# Nanobody against a Flavobacterium nucleotidyltransferase-domain protein: reading the interface trial by trial

Target, a Polymerase beta nucleotidyltransferase domain-containing protein from Flavobacterium (possibly one domain of it): MLSKSQLHIIIETLKPYHPKKIGLFGSVARNEENIESDIDILFSLHKPIGLFTLSKIHFELEEKLHRKVDLISENGLNKFIKEKVLKEVRYFYEN
Starting binder, a 121-residue nanobody (VHH): QVQLVESGGGLVQAGGSLRLSCAASGFTSSNYLMAWYRQAPGKEREWVAAIDGGDGSTRYADSVKGRFTISRDNAKNTVYLQMNSLKPEDTAVYYCNVWYYRNGYYRGGYWGQGTQVTVSA

Backbone model:
């Protein structure tokens, strides 16, 4: 799992966009990560955002976390990927 | 695998012009965003301009508005940055990156190696 300060960075970076839920999945959620593992973040928002805003959030997250980030919308997951992701996701923020 | 290759950098006098190119490969989606960033020595990388692959809409950082123009050629999967009225403050390595939507999520943060732009006084 990520540190408390890393989780805080993710929350604060997304907070201006009114997140509904934020969670981790993939190797970080399974405690199988190393220092160079991707951080797979699942999110949902009360209001949709455009791709430009998403790209700016992602850039900010990678700069602050110093790790590669996959930033994934829960609402847009396909059926197969959604089942796998929701089975392992660990939410750390709601509302 | 996504690959990005920047080109067109060089040395130019203040007030001059350069045209940068970013050739992308490894994705086939019209739902994408390509952007230029730059990094001056000792500074953090900063966003410069972006273009939407679908509708062609553009956005610019305040520091380059009116001087830089981003454009695309979707047939070549290439994005251009026309830089006019260059200033010494524009000296940086220029990077492009791409974001695209696939299978219910956005993938992004793919970068090229960059191209050096040096603007002499």
């Amino acid at each position: 799992m990520l540190s408390k300060s890393q989780l805080h960075i993710i929350i604060e970076t997304l907070k201006p966009y009114h997140p509904k839920k934020i969670g981790l999945f993939g190797s970080v959620a399974r405690n199988e990560e190393n220092i160079e593992s991707d951080i797979d973040i699942l999110f949902s928002l009360h209001k949709p955002i455009g791709l430009f805003t998403l790209s700016k959030i992602h850039f900010e997250l990678e700069e602050k976390l110093h790790r590669k980030v996959d930033l994934i919308s829960e609402n847009g997951l396909n059926k197969f990927i959604k089942e796998k992701v929701l089975k392992e996701v660990r939410y750390f923020y709601e509302n | 695998q996504v690959q990005l290759v920047e080109s067109g950098g060089g040395l130019v006098q203040a007030g001059g012009s350069l045209r940068l190119s970013c050739a992308a490969s490894g994705f086939t989606s019209s739902n994408y965003l390509m952007a230029w960033y730059r990094q001056a020595p000792g500074k953090e990388r900063e966003w410069v301009a972006a273009i939407d692959g679908g509708d062609g809409s553009t956005r610019y950082a305040d520091s380059v508005k009116g001087r830089f123009t981003i454009s695309r050629d979707n047939a070549k999967n290439t994005v251009y940055l026309q830089m006019n009225s260059l200033k010494p403050e524009d000296t940086a390595v220029y990077y492009c990156n791409v974001w695209y939507y696939r299978n219910g999520y956005y993938r992004g943060g793919y970068w090229g190696q960059g191209t050096q732009v040096t603007v002499s006084a």

Residues are numbered sequentially along each chain as shown, not by an antibody scheme. Every structure and every binding outcome below was computed by a model; nothing was measured.

## The site and the starting contacts

The target's site is mostly a helical surface carrying L51, F52, L54, S55, H58, F59, E62 and E63. Beside it lie a strand (V69 to I72) and loop residues including F25, D38 and K68. It is a greasy patch with charges at its edges.

In the starting design, the binder's L33 (CDR1) lay against target L51 and F52, while W47, A50 and R59 also covered F52. Framework residues Y37, R45 and W111 met F59. From CDR3, W99 covered L51, L54, S55 and H58, Y106 sat on L51 and L54, and Y105 reached I72 and L77. The Y101 side chain hydrogen-bonded to the backbone of G76, and G104 paired with L77 backbone to backbone.

Each trial altered the best design so far, called the baseline.

## CDR3 over the helix: positions 106 and 99

Trial 1 made I51M/D52N/Y106F, two replacements in CDR2 and one in CDR3. Together they were predicted to improve binding, and the triple became the baseline. Neither I51 nor D52 had held a lasting target contact; afterwards M51 only grazed F52, while N52 lay against it. F106 kept L51 and L54, added S55, H58 and L71, and gained a backbone-to-backbone hydrogen bond with L71. Losing the tyrosine hydroxyl may suit this greasy surface, but the three replacements came together and none can be credited alone.

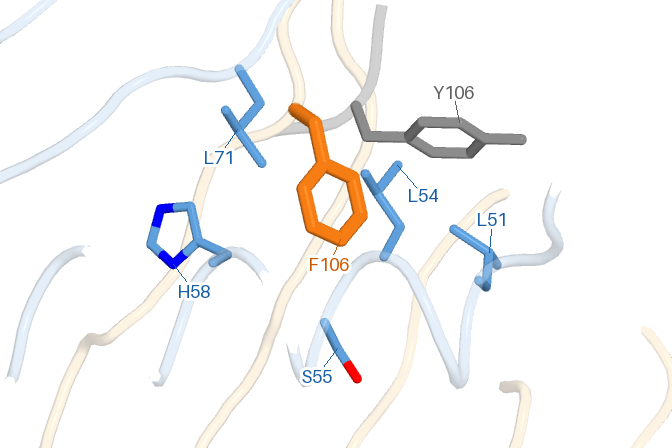
Close-up of Y106F (trial 1), with the old side chain in gray, the new one in orange and target residues L51, L54, S55, H58 and L71 in blue. Only one of the repeated predictions is pictured each time, with dashes for its possible hydrogen bonds; some don't hold up in repeat predictions, and the text doesn't count them.

Trial 2 made W99Y in CDR3. The predicted effect was positive, so Y99 joined the baseline. W99 had covered S55, H58 and F59 and hydrogen-bonded to H58. Y99 held on to S55 and H58 without that bond. Meanwhile L33 reached S55, the backbone of G108 bonded to H58, and Y110 met K68. One inference is that a smaller aromatic ring leaves the neighbors more room while still covering H58.

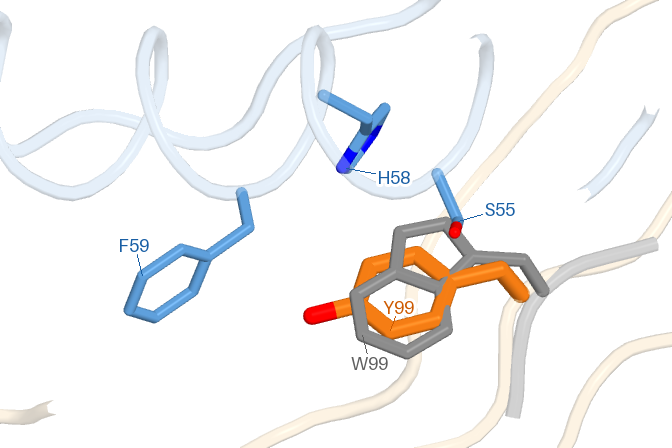
Close-up of W99Y (trial 2), showing target residues S55, H58 and F59.

Trial 3 made Y99L at the same position. It was predicted to impair binding severely, and the baseline kept Y99. The leucine covered L51, L54 and S55 but gave up H58, and F106 lost its contacts with S55, H58 and L71. More greasy contact at 99 did not compensate, probably because leucine lacks the aromatic ring that had faced H58.

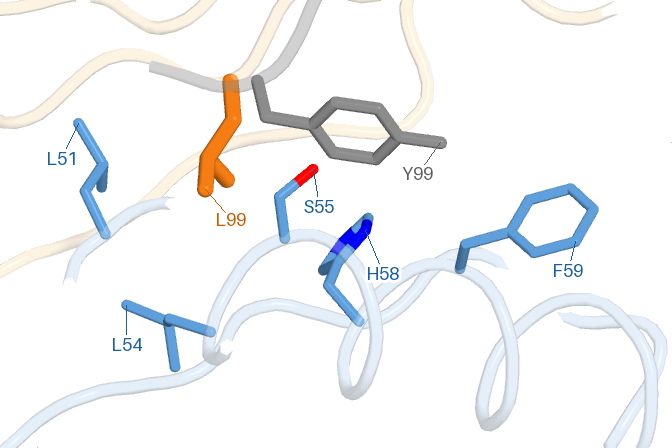
Close-up of Y99L (trial 3), showing target residues L51, L54, S55, H58 and F59.

## The CDR1 and CDR2 side: positions 33, 52 and 59

Trial 4 made L33G in CDR1. Binding was predicted to be impaired, and L33 stayed. In the baseline L33 covered L51, F52 and S55; G33 only brushed L51. The whole binder also moved in the model: W47 picked up F52, Y99 took on L51 but left H58, and N52 lost F52. Glycine has no side chain to cover a greasy surface, which probably explains the loss.

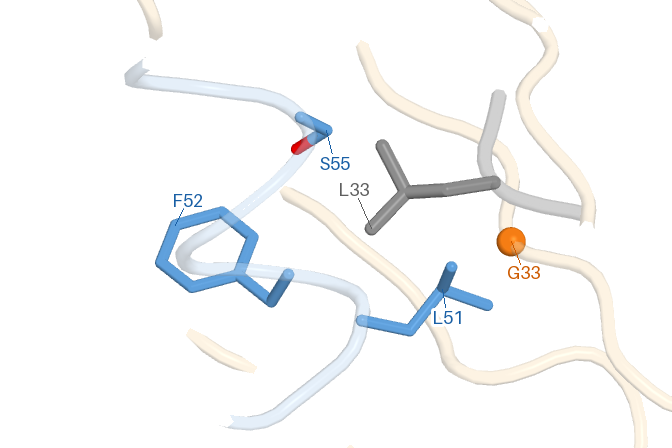
Close-up of L33G (trial 4), showing target residues L51, F52 and S55.

Trial 5 made N52D/Y99R/F106S, spanning CDR2 and CDR3. The predicted effect was strongly negative, and the baseline was unchanged. D52 still lay against F52. R99 covered H58 and F59 and formed a salt bridge with E62, while S106 hydrogen-bonded to H58 but kept only L71 of the surface F106 had covered. The backbone bonds from G108 to H58 and K68 disappeared. Swapping an aromatic ring for a small polar side chain at 106 may have cost more than the new salt bridge returned, but this trial cannot separate the three replacements.

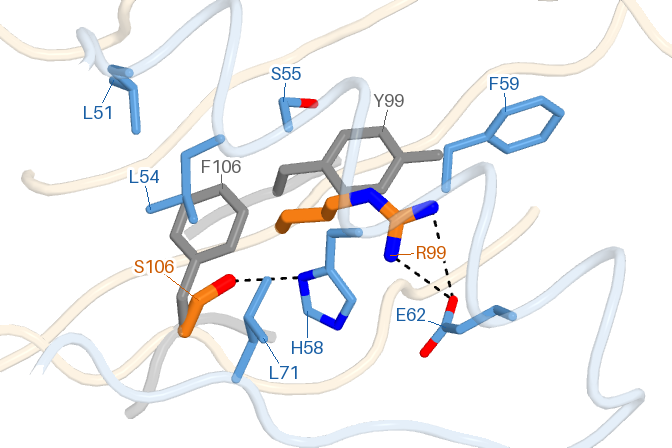
Close-up of F106S and Y99R (trial 5), showing target residues L51, L54, S55, H58, F59, E62 and L71.

Trial 6 made R59S in CDR2. It was predicted to impair binding, so R59 remained. Both side chains rested on F52, but serine is much smaller and probably covers less of that ring. Other contacts were reshuffled: L33 let go of S55, G108 lost its backbone bond to H58 and Y110 left K68, while W47 reached K56, S57 met F52 and Y101 met L51.

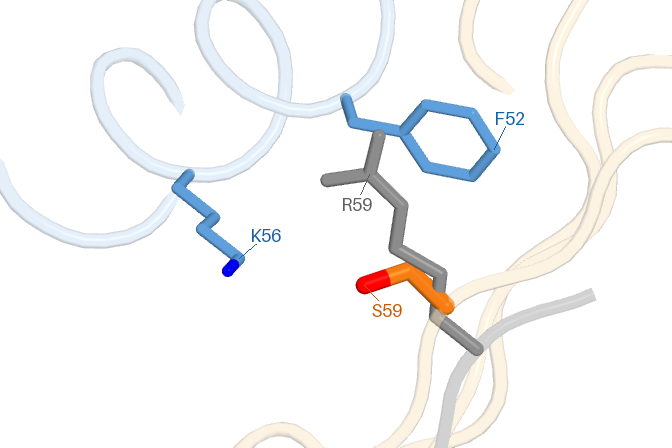
Close-up of R59S (trial 6), showing target residues F52 and K56.

## Position 99 again, and the end of CDR3

Trial 7 made Y99T. The predicted effect was strongly negative, and Y99 stayed in the baseline. The threonine hydrogen-bonded to S55 but no longer covered H58. L33 also lost S55, and both Y105 and R107 lost their packing against D70. A small polar side chain, even one with a hydrogen bond, seems a poor substitute for a broad aromatic one here.

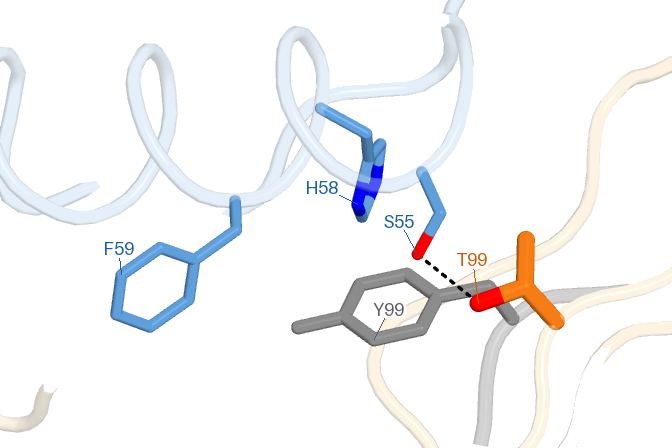
Close-up of Y99T (trial 7), showing target residues S55, H58 and F59.

Trial 8 made G109D, near the end of CDR3. Binding was predicted to be severely impaired, and G109 was retained. In the baseline the backbone of G109 hydrogen-bonded to K68. With D109 the model did not settle on a trustworthy arrangement, so there are no new contacts to interpret. Aspartate's negative charge should not in itself offend a lysine; perhaps the added bulk is what this spot cannot accept.

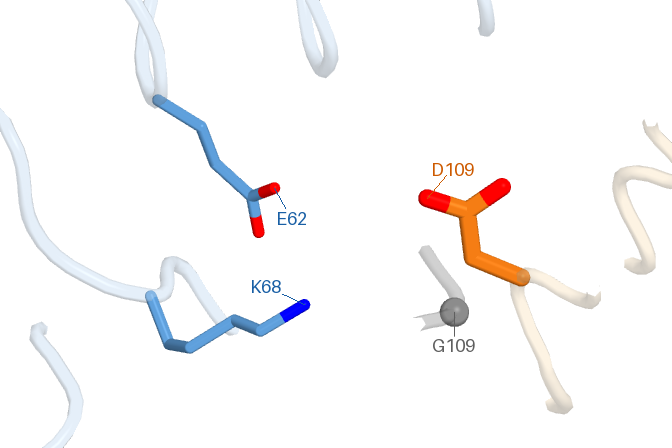
Close-up of G109D (trial 8), showing target residues E62 and K68.

Trial 9 made G108A, one residue earlier. It was predicted to improve binding, and A108 entered the baseline. The backbone at 108 had bonded to both H58 and K68; with alanine, only the bond to K68 remained. The contacts therefore do not explain the gain.

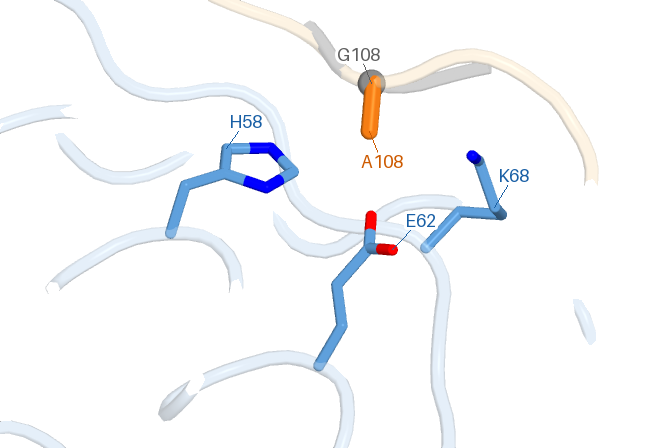
Close-up of G108A (trial 9), showing target residues H58, E62 and K68.

## CDR2 and the outer contacts: positions 52 and 110

Trial 10 made N52D in CDR2, this time alone. It was predicted to leave binding about unchanged, and N52 was kept. N52 had rested on F52, whereas D52 did little more than skim L51. That contact with F52 is probably worth little, as other binder residues cover the same ring.

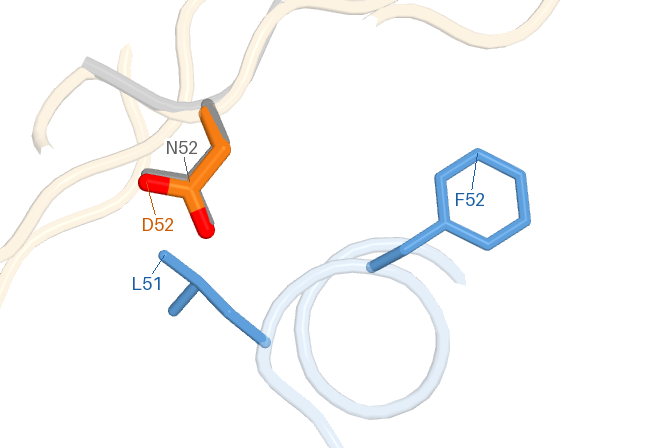
Close-up of N52D (trial 10), showing target residues L51 and F52.

Trial 11 made L33M/Y101L/G104A, one replacement in CDR1 and two in CDR3. The combination was predicted to impair binding severely, and it was not carried forward. M33 covered the same L51, F52 and S55 as L33. Y101 had lightly touched L51 and L54, and G104 had lightly touched L71, I72 and G76; their replacements held nothing lasting. The binder settled differently, and Y105 lost F25 and D70. The listed contacts give no reason to blame M33 first, but no single replacement can be singled out.

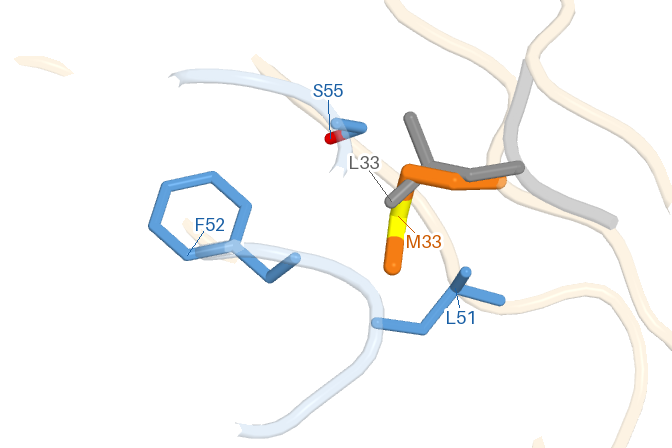
Close-up of L33M (trial 11), showing target residues L51, F52 and S55.

Trial 12 made Y110S, at the end of CDR3. The predicted effect was neutral, and Y110 stayed. The tyrosine had lain against K68, which the serine merely grazed. No other listed contact changed, so the tyrosine's cover of K68 probably adds little.

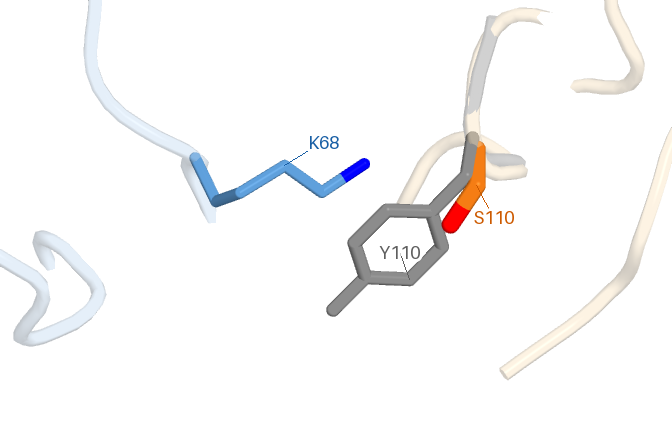
Close-up of Y110S (trial 12), showing target residue K68.

## The acidic edge, the CDR1 rim and the helix once more

Trial 13 made R107Y in CDR3. It was predicted to impair binding, and R107 was kept. R107 formed salt bridges with D38 and D70; Y107 made only slight contact with H58 and D70. A neutral tyrosine cannot replace a positive charge facing two acids, which is the likely reason for the loss.

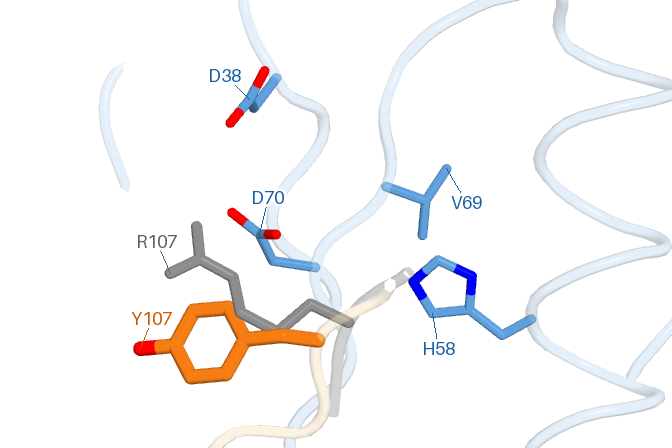
Close-up of R107Y (trial 13), showing target residues D38, H58, V69 and D70.

Trial 14 made Y32T/S57K/F106Y, across all three CDRs. Together they were predicted to impair binding severely, and the baseline stood. Y106 kept every contact of F106, including the backbone pairing with L71. T32 skimmed L51 just as Y32 had, and K57 lost a faint touch on F52. N52 gave up F52 while W47 gained it. These small shifts do not account for so large a drop, and the trial does not show which replacement caused it.

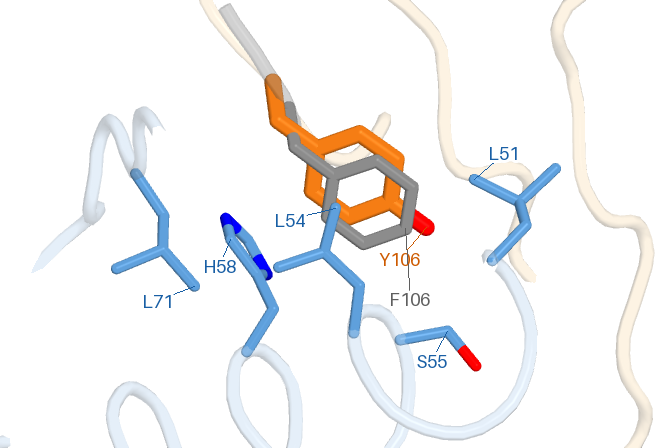
Close-up of F106Y (trial 14), showing target residues L51, L54, S55, H58 and L71.

Trial 15 made Y32L in CDR1, on its own. Binding was predicted to stay about the same, and Y32 remained. Both side chains only skimmed L51, which fits a position at the margin. R45 gained a salt bridge with E63, yet no predicted benefit followed.

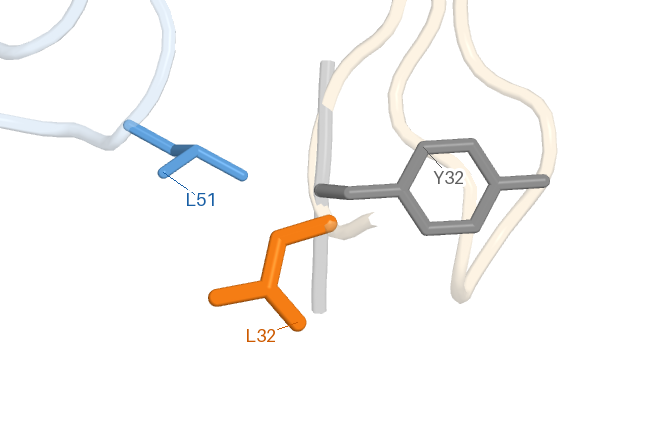
Close-up of Y32L (trial 15), showing target residue L51.

Trial 16 made Y99S. The predicted effect was strongly negative, and Y99 was kept. Y99 now covered S55, H58 and F59, whereas S99 scarcely reached S55. L33 lost S55, and Y105 lost F25 and D70, although Y101 gained L51 and A108 gained H58. Serine is probably too small to cover this part of the helix.

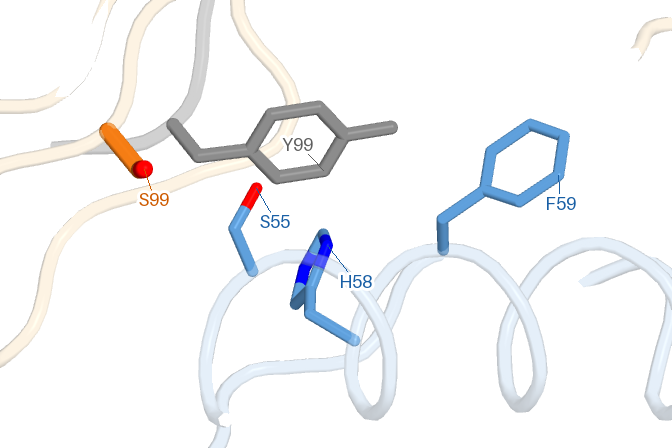
Close-up of Y99S (trial 16), showing target residues S55, H58 and F59.

## The final design

The overall best was the baseline set by trial 9, which carries I51M/D52N/W99Y/Y106F/G108A relative to the start. It is predicted to bind far better than the starting design, and its modelled interface is confident.

Final binder: QVQLVESGGGLVQAGGSLRLSCAASGFTSSNYLMAWYRQAPGKEREWVAAMNGGDGSTRYADSVKGRFTISRDNAKNTVYLQMNSLKPEDTAVYYCNVYYYRNGYFRAGYWGQGTQVTVSA

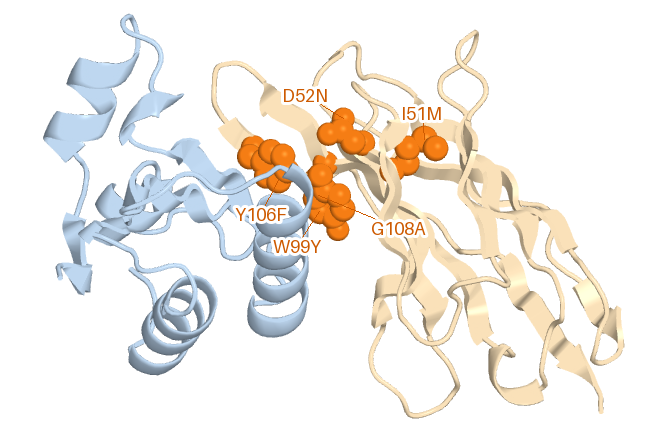
The whole final complex, with the target in pale blue, the binder in pale orange and the side chains that differ from the start as orange spheres.

## What this target wants from a binder

The predictions favor an aromatic side chain at 99, over S55 and H58. Tyrosine did better than tryptophan, while leucine, threonine and serine were each strongly unfavorable. Arginine was tried there only in company, so its own effect is unknown.

At 33, a greasy side chain is favored over L51, F52 and S55, and glycine should be avoided. Methionine kept those contacts but was never tested alone. Phenylalanine at 106 belongs to the best design and covers much of the helix. Serine and tyrosine there appeared only in losing combinations, so the preference is plausible, not proven.

At the edges, a positive charge at 107 suits D38 and D70, and arginine at 59 is favored over serine beside F52. Near K68, the predictions favor alanine over glycine at 108, for no visible reason, and glycine over aspartate at 109.

Positions 32, 52 and 110 tolerated the single replacements tried, so they look like freer places to vary. The broader caution is that a new hydrogen bond, salt bridge or greasy contact did not reliably bring a predicted gain, especially when aromatic cover of H58 was lost.